The target is a pentapeptide repeat-containing protein from Gemmataceae.

Target sequence: MEPQNPRLDWRGTDLRGVNLQGVNLESADLRGADLRGVNMSRVNLRYADLRGASIQQANFQNANLYGAKMQGVEAQMTDFRGTDLRQANLAGAYLDGAMMSGPDIAKLLFQEAVRGNEVKEPSAPEYTKAREIER

Starting minibinder: LLNFSKYDFENLTDDDLEEMADQFVDFLDSIEEAKKEGSSSFASSSTKDEDDEARDSFKDLIKKAKKVDKKRAKALKKVYKEFERFLNE

Predicted starting complex, target first:
């Protein structure tokens, strides 16, 4: 392993009003960051640390969150449609009203179960309901 | 259809996990599409056979996980309960 670039450290940073669309934030440390309402579409957050971050109402459409640490993230009303959430750890995350396709929810739950992890679900984690809520 | 028999549970790769998850999701989608199309709700014995095969495959997966790690088996049992409820709707 030869990472030449230090991890970006934005812990606790207020990033509201910053346009992060399409930005490469791989492995960034965003623990406790305030990203409420931020446009994060197409962002690369592979292996990033988002534990305890505030991402309510943020737009993560088509973002890459593969392997991200998202424990305890406040993601109410967050848009995750098209987001790659494989291997992400969402334990204890708050997902009330989050937009996720039913297949994405089912895929996440199945993969984490095979790994022995538990994910705290939205108040009504129904694949059928999420799938029926289409525009 | 669900078929998890080919995977080595002690040496699962990220690709294996993706394939397994895709199989599960594709199966759920096929059941949901059948329900939406209003296809005859009396699902023939072939539909019942497919549900039974899926149940057996999932139980087999739980059995394999139990031999490796009790946490995985416990987590998969929770997913199975939701799956069973979905099938019985």
């Amino acid at each position: 392993m030869e990472p030449q670039n230090p991890r970006l450290d934005w812990r606790g940073t207020d990033l509201r009003g910053v346009n992060l669309q399409g930005v490469n934030l791989e492995s960034a440390d965003l623990r406790g960051a305030d990203l409420r309402g931020v446009n994060m579409s197409r962002v690369n957050l592979r292996y990033a640390d988002l534990r305890g971050a505030s991402i309510q109402q943020a737009n993560f459409q088509n973002a890459n969150l593969y392997g991200a640490k998202m424990q305890g993230v406040e993601a109410q009303m967050t848009d995750f449609r098209g987001t790659d959430l494989r291997q992400a750890n969402l334990a204890g995350a708050y997902l009330d009203g989050a937009m996720m396709s039913g297949p994405d929810i089912a895929k996440l739950l199945f993969q984490e179960a095979v790994r022995g992890n538990e994910v705290k679900e939205p108040s009504a984690p129904e694949y059928t309901k999420a799938r029926e809520i289409e525009r | 259809l669900l078929n998890f028999s080919k995977y080595d549970f002690e040496n699962l790769t990220d690709d294996d996990l993706e394939e397994m998850a895709d199989q599960f999701v594709d199966f759920l989608d096929s059941i949901e599409e059948a329900k939406k199309e209003g296809s005859s709700s009396f699902a023939s014995s072939s539909t019942k056979d497919e549900d039974d095969e899926a149940r057996d495959s999932f139980k087999d997966l739980i059995k394999k996980a139990k031999k490796v790690d009790k946490k995985r088996a416990k987590a998969l049992k929770k997913v199975y309960k939701e799956f069973e409820r979905f099938l019985n709707e």

Every structure here was computed, and each verdict reflects a predicted interface rather than a measured affinity.

The first mutant was L17K+V79D+E82D. Binder L17 lay against the target's V114 and R115, V79 against its L109, and E82 had no regular partner. The swaps were predicted to reduce affinity. No reliable binding pose emerged, plausibly because two hydrophobic contacts had been handed to charged side chains.

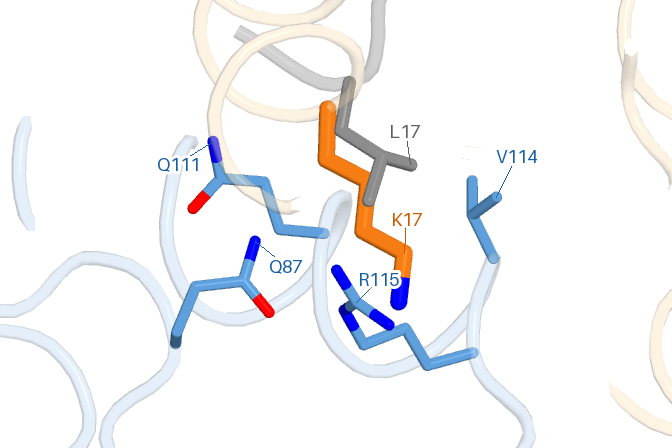
L17K overlaid on the earlier pose near target Q111, V114 and R115, with the old side chain gray, the new one orange and target residues blue. In every panel, a dashed line is a polar contact in that particular model; some don't hold up in repeat predictions, and the text doesn't count them.

D22N+L28K+R72L changed the binder's salt bridge to target K107 (D22), a residue grazing target A106 and Y127 (L28), and an arginine lying along target V114 to G116. Predicted affinity fell, and the binder had no convincing placement. Removing an acid and adding a lysine near the target's K107 may have been unfavorable.

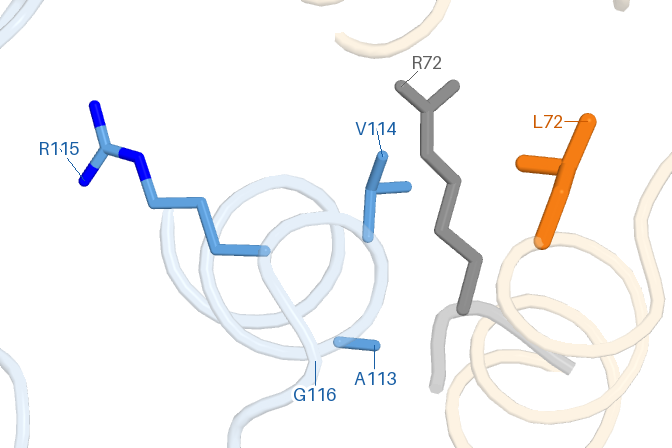
R72L with target A113 to G116.

In M20E+A21E+V25L, the old residues touched the target's F110 (M20), K107 and Q111 (A21), and P103 and K107 (V25). Modelled binding was reduced, with no dependable pose. Burying glutamates beside a phenylalanine would probably cost too much water contact.

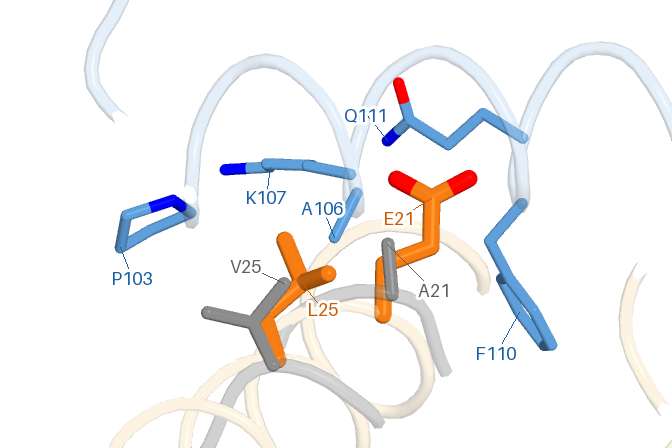
A21E and V25L overlaid on the earlier pose near target P103, K107, F110 and Q111.

Next came F24Y+E33F+R72L. Binder F24 rested on target A106 and F110, E33 had no lasting contact, and R72 lay along target V114 to G116. The predicted result was a loss against the starting design. The pose was unresolved, perhaps from burying a tyrosine hydroxyl or losing the arginine.

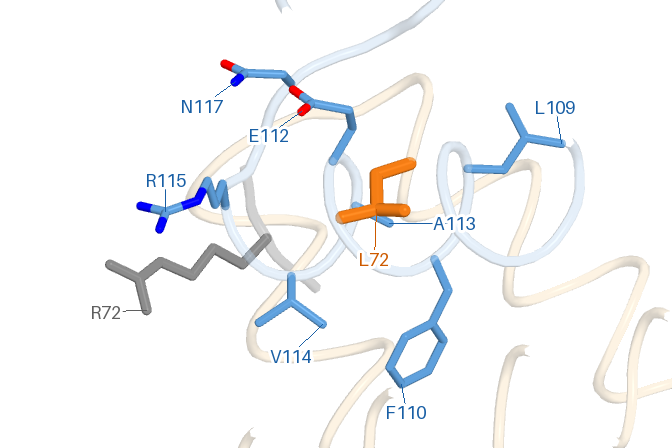
R72L overlaid on the earlier pose near target A113, V114 and R115.

F4L+R72D+V79I altered the binder's contacts with target F110, V114 to G116, and L109, respectively. The computed interaction was weakened and the placement uncertain. Charge reversal at 72 was the most drastic swap, though the other two could have contributed.

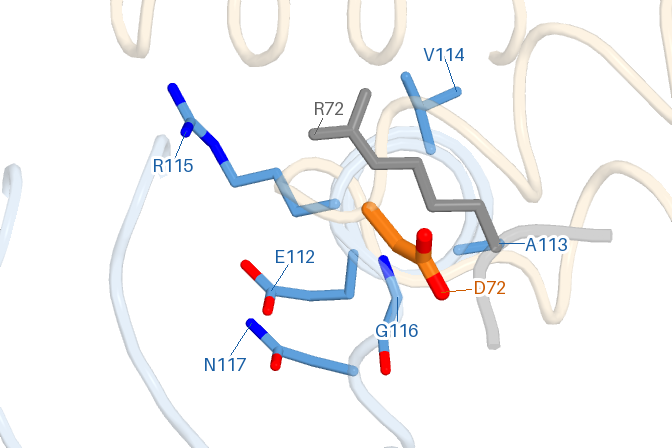
R72D overlaid on the earlier pose near target V114, R115 and G116.

In E18D+A75G+E82Y, binder E18 had touched target R86, paired with K107 and hydrogen-bonded to Q111. A75 sat on target A113, and E82 had no regular partner. This set was predicted to enhance affinity greatly and became the best design so far. The pose shifted, and Y82 covered the target's I105, A106 and L109, while D18 and G75 made only faint contact. Binder D22 traded target K107 for a hydrogen bond to Q87. An aromatic ring on that hydrophobic patch is an appealing explanation, although no swap was tested alone.

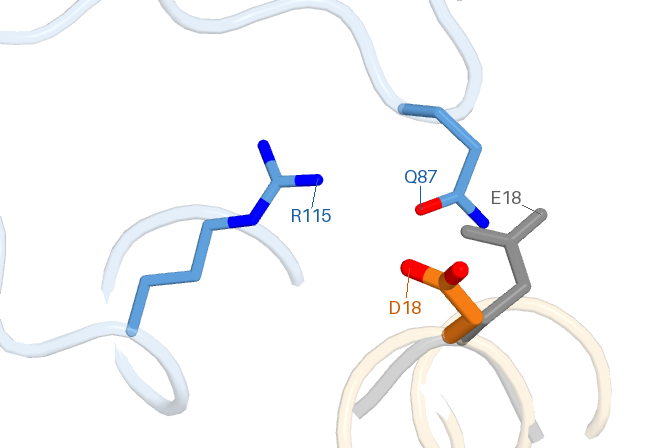
E18D near target Q87 and R115, with the old binder overlaid on the new pose.

On that background, L17F+A21I+D29E changed residues touching the target's V114, Q111 and K107, the last through a salt bridge. Predicted affinity fell sharply. All three contacts survived and I21 reached target F110, but binder D22 and R72 lost hydrogen bonds to target Q87 and the R115 backbone. The added bulk may have nudged the helices out of position.

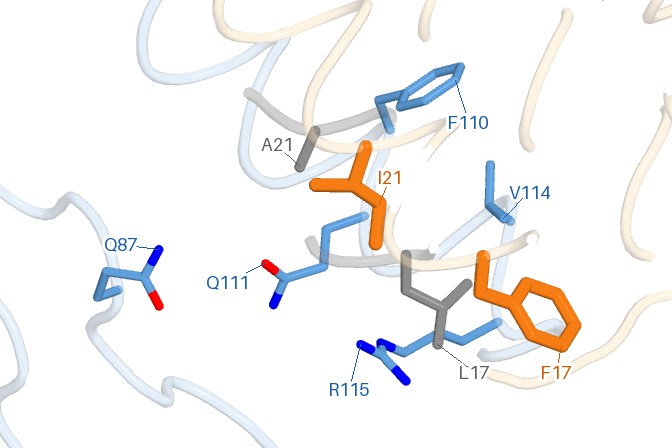
A21I and L17F with target F110, Q111 and V114.

Before D18E+V25S+K71W, binder D18 brushed target Q87 and R115, V25 met R86 and K107, and K71 hydrogen-bonded to the G116 backbone. Modelled binding was greatly reduced. E18 reached target R86 and Q87, and W71 kept the backbone bond, but S25 lost R86. Target K107 left binder L28 and D29 for A21 and D22, suggesting a partial return to the starting arrangement.

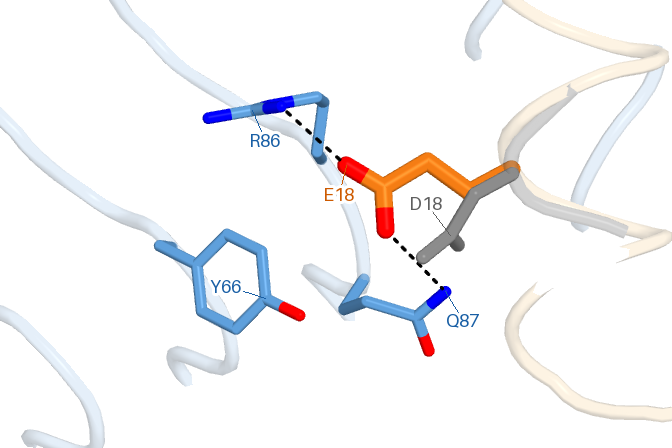
D18E near target Y66, R86 and Q87, with the old binder overlaid on the new pose.

L12F+M20V+K71R involved a loop leucine with no steady partner, a methionine on target F110 and V114, and the lysine bonded to the target's G116 backbone. The prediction was a large loss against the best design so far. F12 picked up target V114 as V20 let it go, R71 lacked the hydrogen bond, and binder Y82 lost target A106. The new contacts apparently did not make up for those lost.

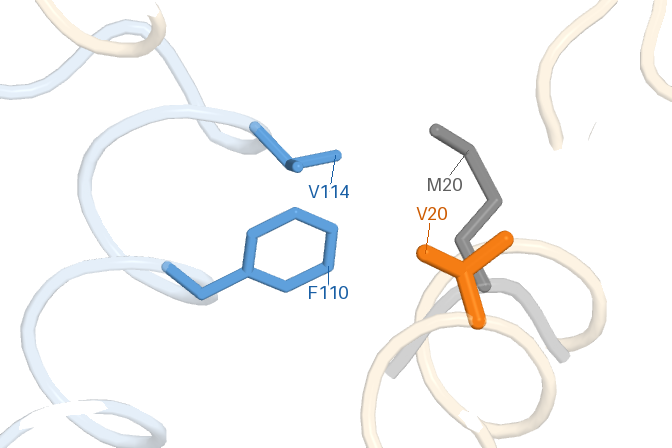
M20V with target F110 and V114.

For D18N+V79I+F86M, binder D18 skimmed target Q87 and R115, V79 sat on L109 and F110, and F86 on P103. The computed interaction was much weakened, leaving no trustworthy pose. Isoleucine may have crowded position 79, and methionine lacks a flat ring to lay against proline.

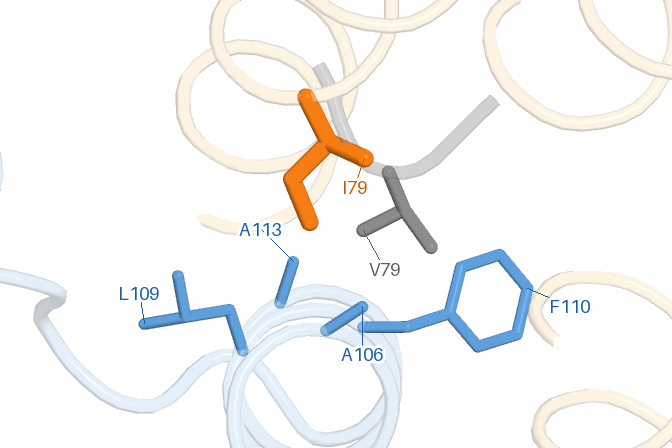
V79I with target A106, L109, F110 and A113.

A21S+D29S+F86R replaced the binder's contacts with target Q111, K107 (a salt bridge) and P103. It was predicted to be strongly affinity-reducing. The pose moved, and although S21 hydrogen-bonded to target Q111, S29 lost the salt bridge and R86 of the binder found no steady partner. Those two losses probably outweighed the new bond.

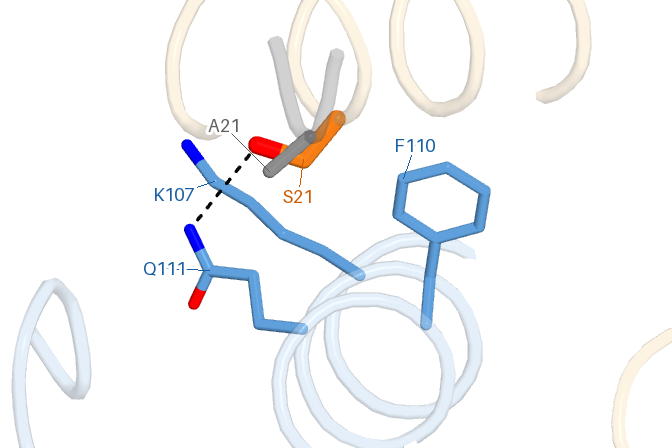
A21S near target K107, F110 and Q111, with the old binder overlaid on the new pose.

In F4A+D18S+L76Q, binder F4 and L76 both leaned on target F110, L76 also met A113, and D18 lightly touched Q87 and R115. Predicted affinity dropped steeply, with no credible pose. Stripping hydrophobic cover from two sides of the target's F110 was the likely cause.

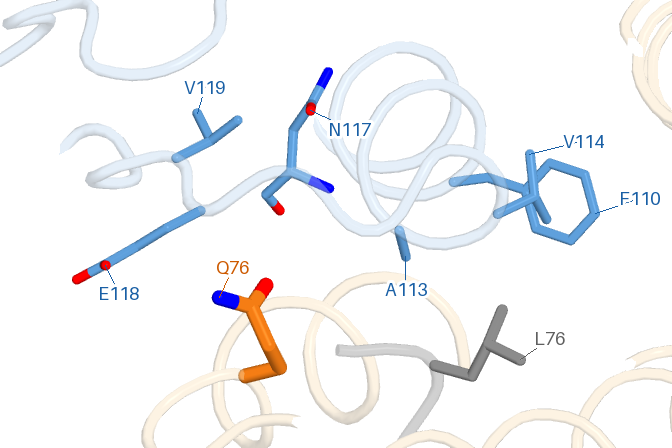
L76Q overlaid on the earlier pose near target F110, A113 and V114.

Ahead of F24H+R72S+G75L, binder F24 contacted target A106, K107 and F110, R72 hydrogen-bonded to the V114 and R115 backbone, and G75 grazed A113. Modelled binding was far lower and the pose undetermined. Histidine is more polar than phenylalanine, serine probably could not reach the backbone, and leucine may not have fitted.

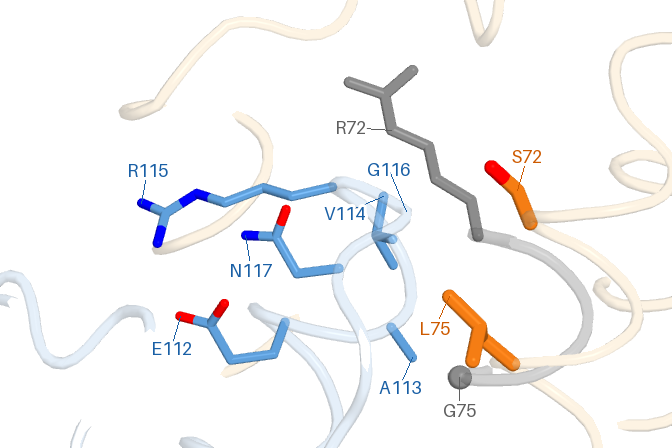
R72S and G75L with target A113 to G116.

D18N+R72Y+F86H changed the binder's light contact with target Q87 and R115, its backbone-binding arginine, and its ring on target P103. The predicted result was a heavy loss, without a reliable pose. Tyrosine cannot reproduce arginine's array of hydrogen-bond donors, though the other swaps may also have mattered.

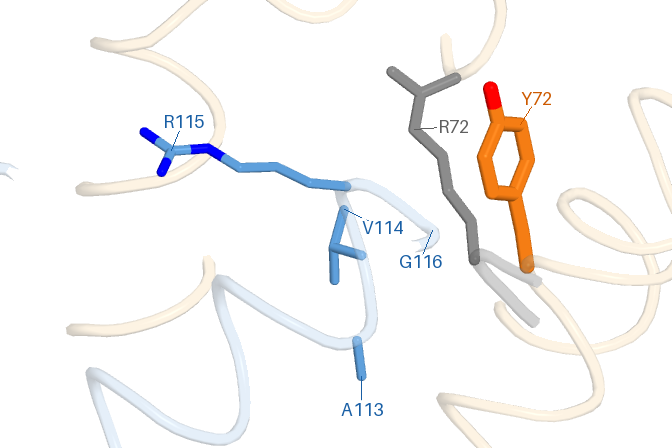
R72Y with target A113 to G116.

In V79A+F83M+R85D, only V79 had steady target contacts, with L109 and F110. The computed interaction was strengthened, making this the best design so far. A79 kept both contacts, M83 brushed target A106, and D85 stayed clear. Binder K78 gained a salt bridge to target E121, while R72 lost its backbone bonds and E32 its pairing with target K107. The smaller alanine may have let the helix settle differently.

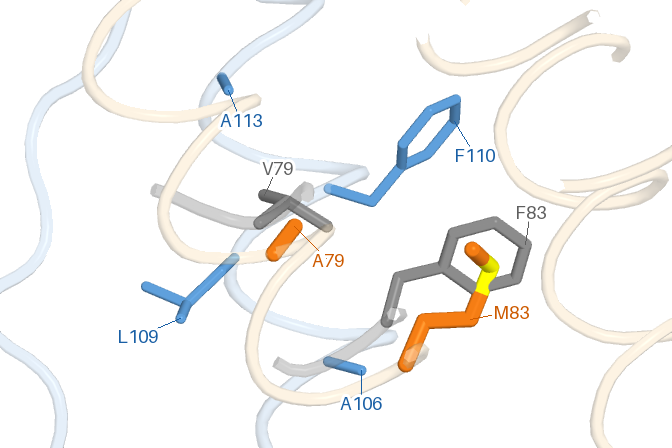
V79A and F83M with target A106, L109, F110 and A113.

D18E+A65V+Y82E was built on that design. Binder D18 skimmed target Q87 and R115, A65 had no regular contact, and Y82 spanned target I105, A106, L109 and E121. The set was predicted to reduce affinity. E18 rested on target Q87 and V65 stayed uninvolved, while E82 kept only I105 and A106. Glutamate is probably a poor fit for a hydrophobic patch next to the target's acidic E121.

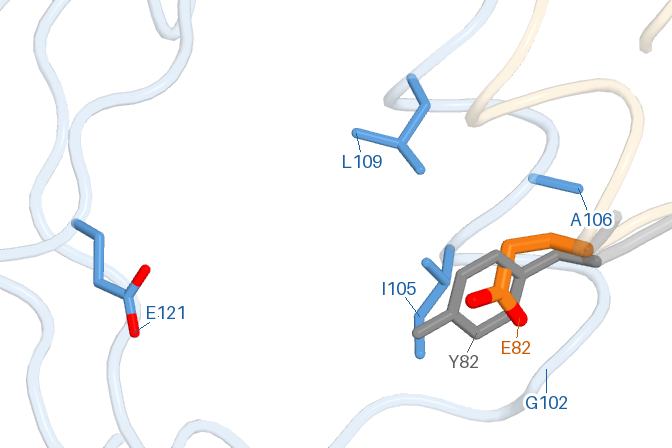
Y82E with target I105, A106, L109 and E121.

For A21S+V25N+F58V, binder A21 grazed target F110 and Q111, V25 met R86 and K107, and F58 touched F110. Predicted affinity rose, and these swaps were carried forward. S21 made only light contacts, N25 kept target K107, and both V58 and M20 came off target F110. Binder R72 regained its bond to the target's V114 backbone, which may have helped, but the contacts do not clearly explain the gain.

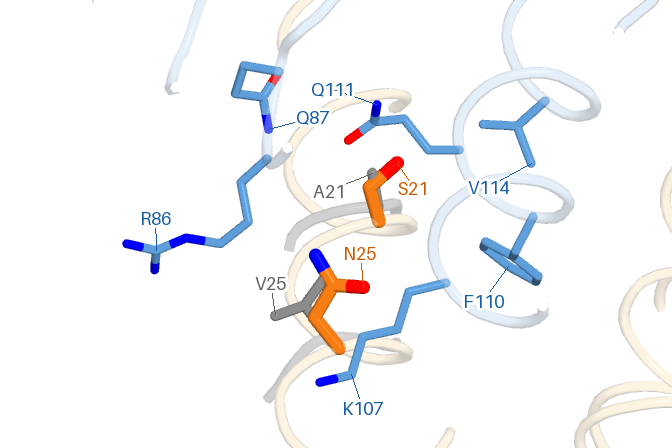
V25N and A21S with target Q87, K107, F110 and Q111.

D18E+V58F+Y82E changed a residue brushing target Q87, one without steady contact, and the tyrosine across target I105, A106, L109 and E121. Modelled binding was reduced. E18 touched the target only faintly, and F58 and M20 returned to target F110. However, E82 lost target L109 and E121, and the binder's R72 backbone bond and K78 salt bridge disappeared. Losing the tyrosine is again the likely reason, though D18E accompanied it both times.

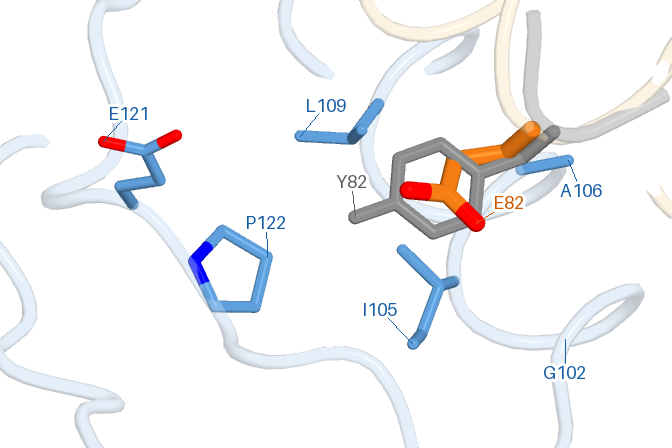
Y82E with target I105, A106, L109 and E121.

The best design overall combined E18D+A75G+E82Y, V79A+F83M+R85D and A21S+V25N+F58V. It had a confidently modelled interface and was predicted to bind far better than the start.

Final sequence: LLNFSKYDFENLTDDDLDEMSDQFNDFLDSIEEAKKEGSSSFASSSTKDEDDEARDSVKDLIKKAKKVDKKRAKGLKKAYKYMEDFLNE

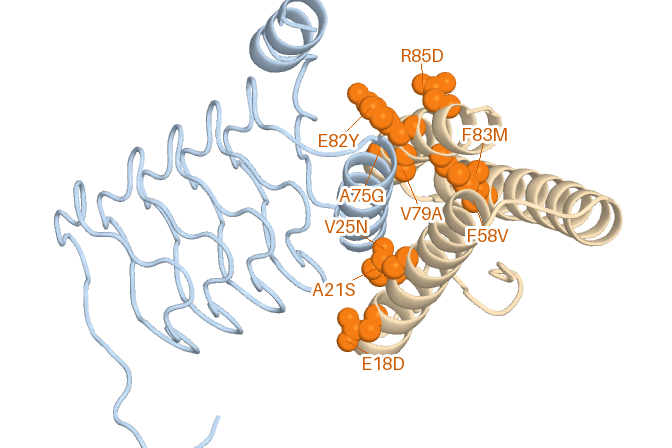
The whole final complex, with the target pale blue, the binder pale orange and side chains that differ from the start as orange spheres.

The predictions favor a binder that covers the target helix from P103 to R115 with hydrophobic side chains. That means F4, F24, L61 and L76 around target F110, L17 and M20 on V114, L28 and F86 on P103, and a tyrosine at 82 across I105, A106 and L109. Small residues suited binder positions 21, 75 and 79, and phenylalanine at 58 was dispensable.

At the edges, they favor acids at binder 29 and 32 for target K107, a lysine at 78 for target E121, and an arginine at 72 for the target backbone near V114. Every mutant replacing R72 lost a reliable pose. The predictions argue against charges on the hydrophobic face, extra bulk at the small positions, and restoring glutamate at 18 and 82. Since the swaps always came in threes, each of these preferences remains an inference.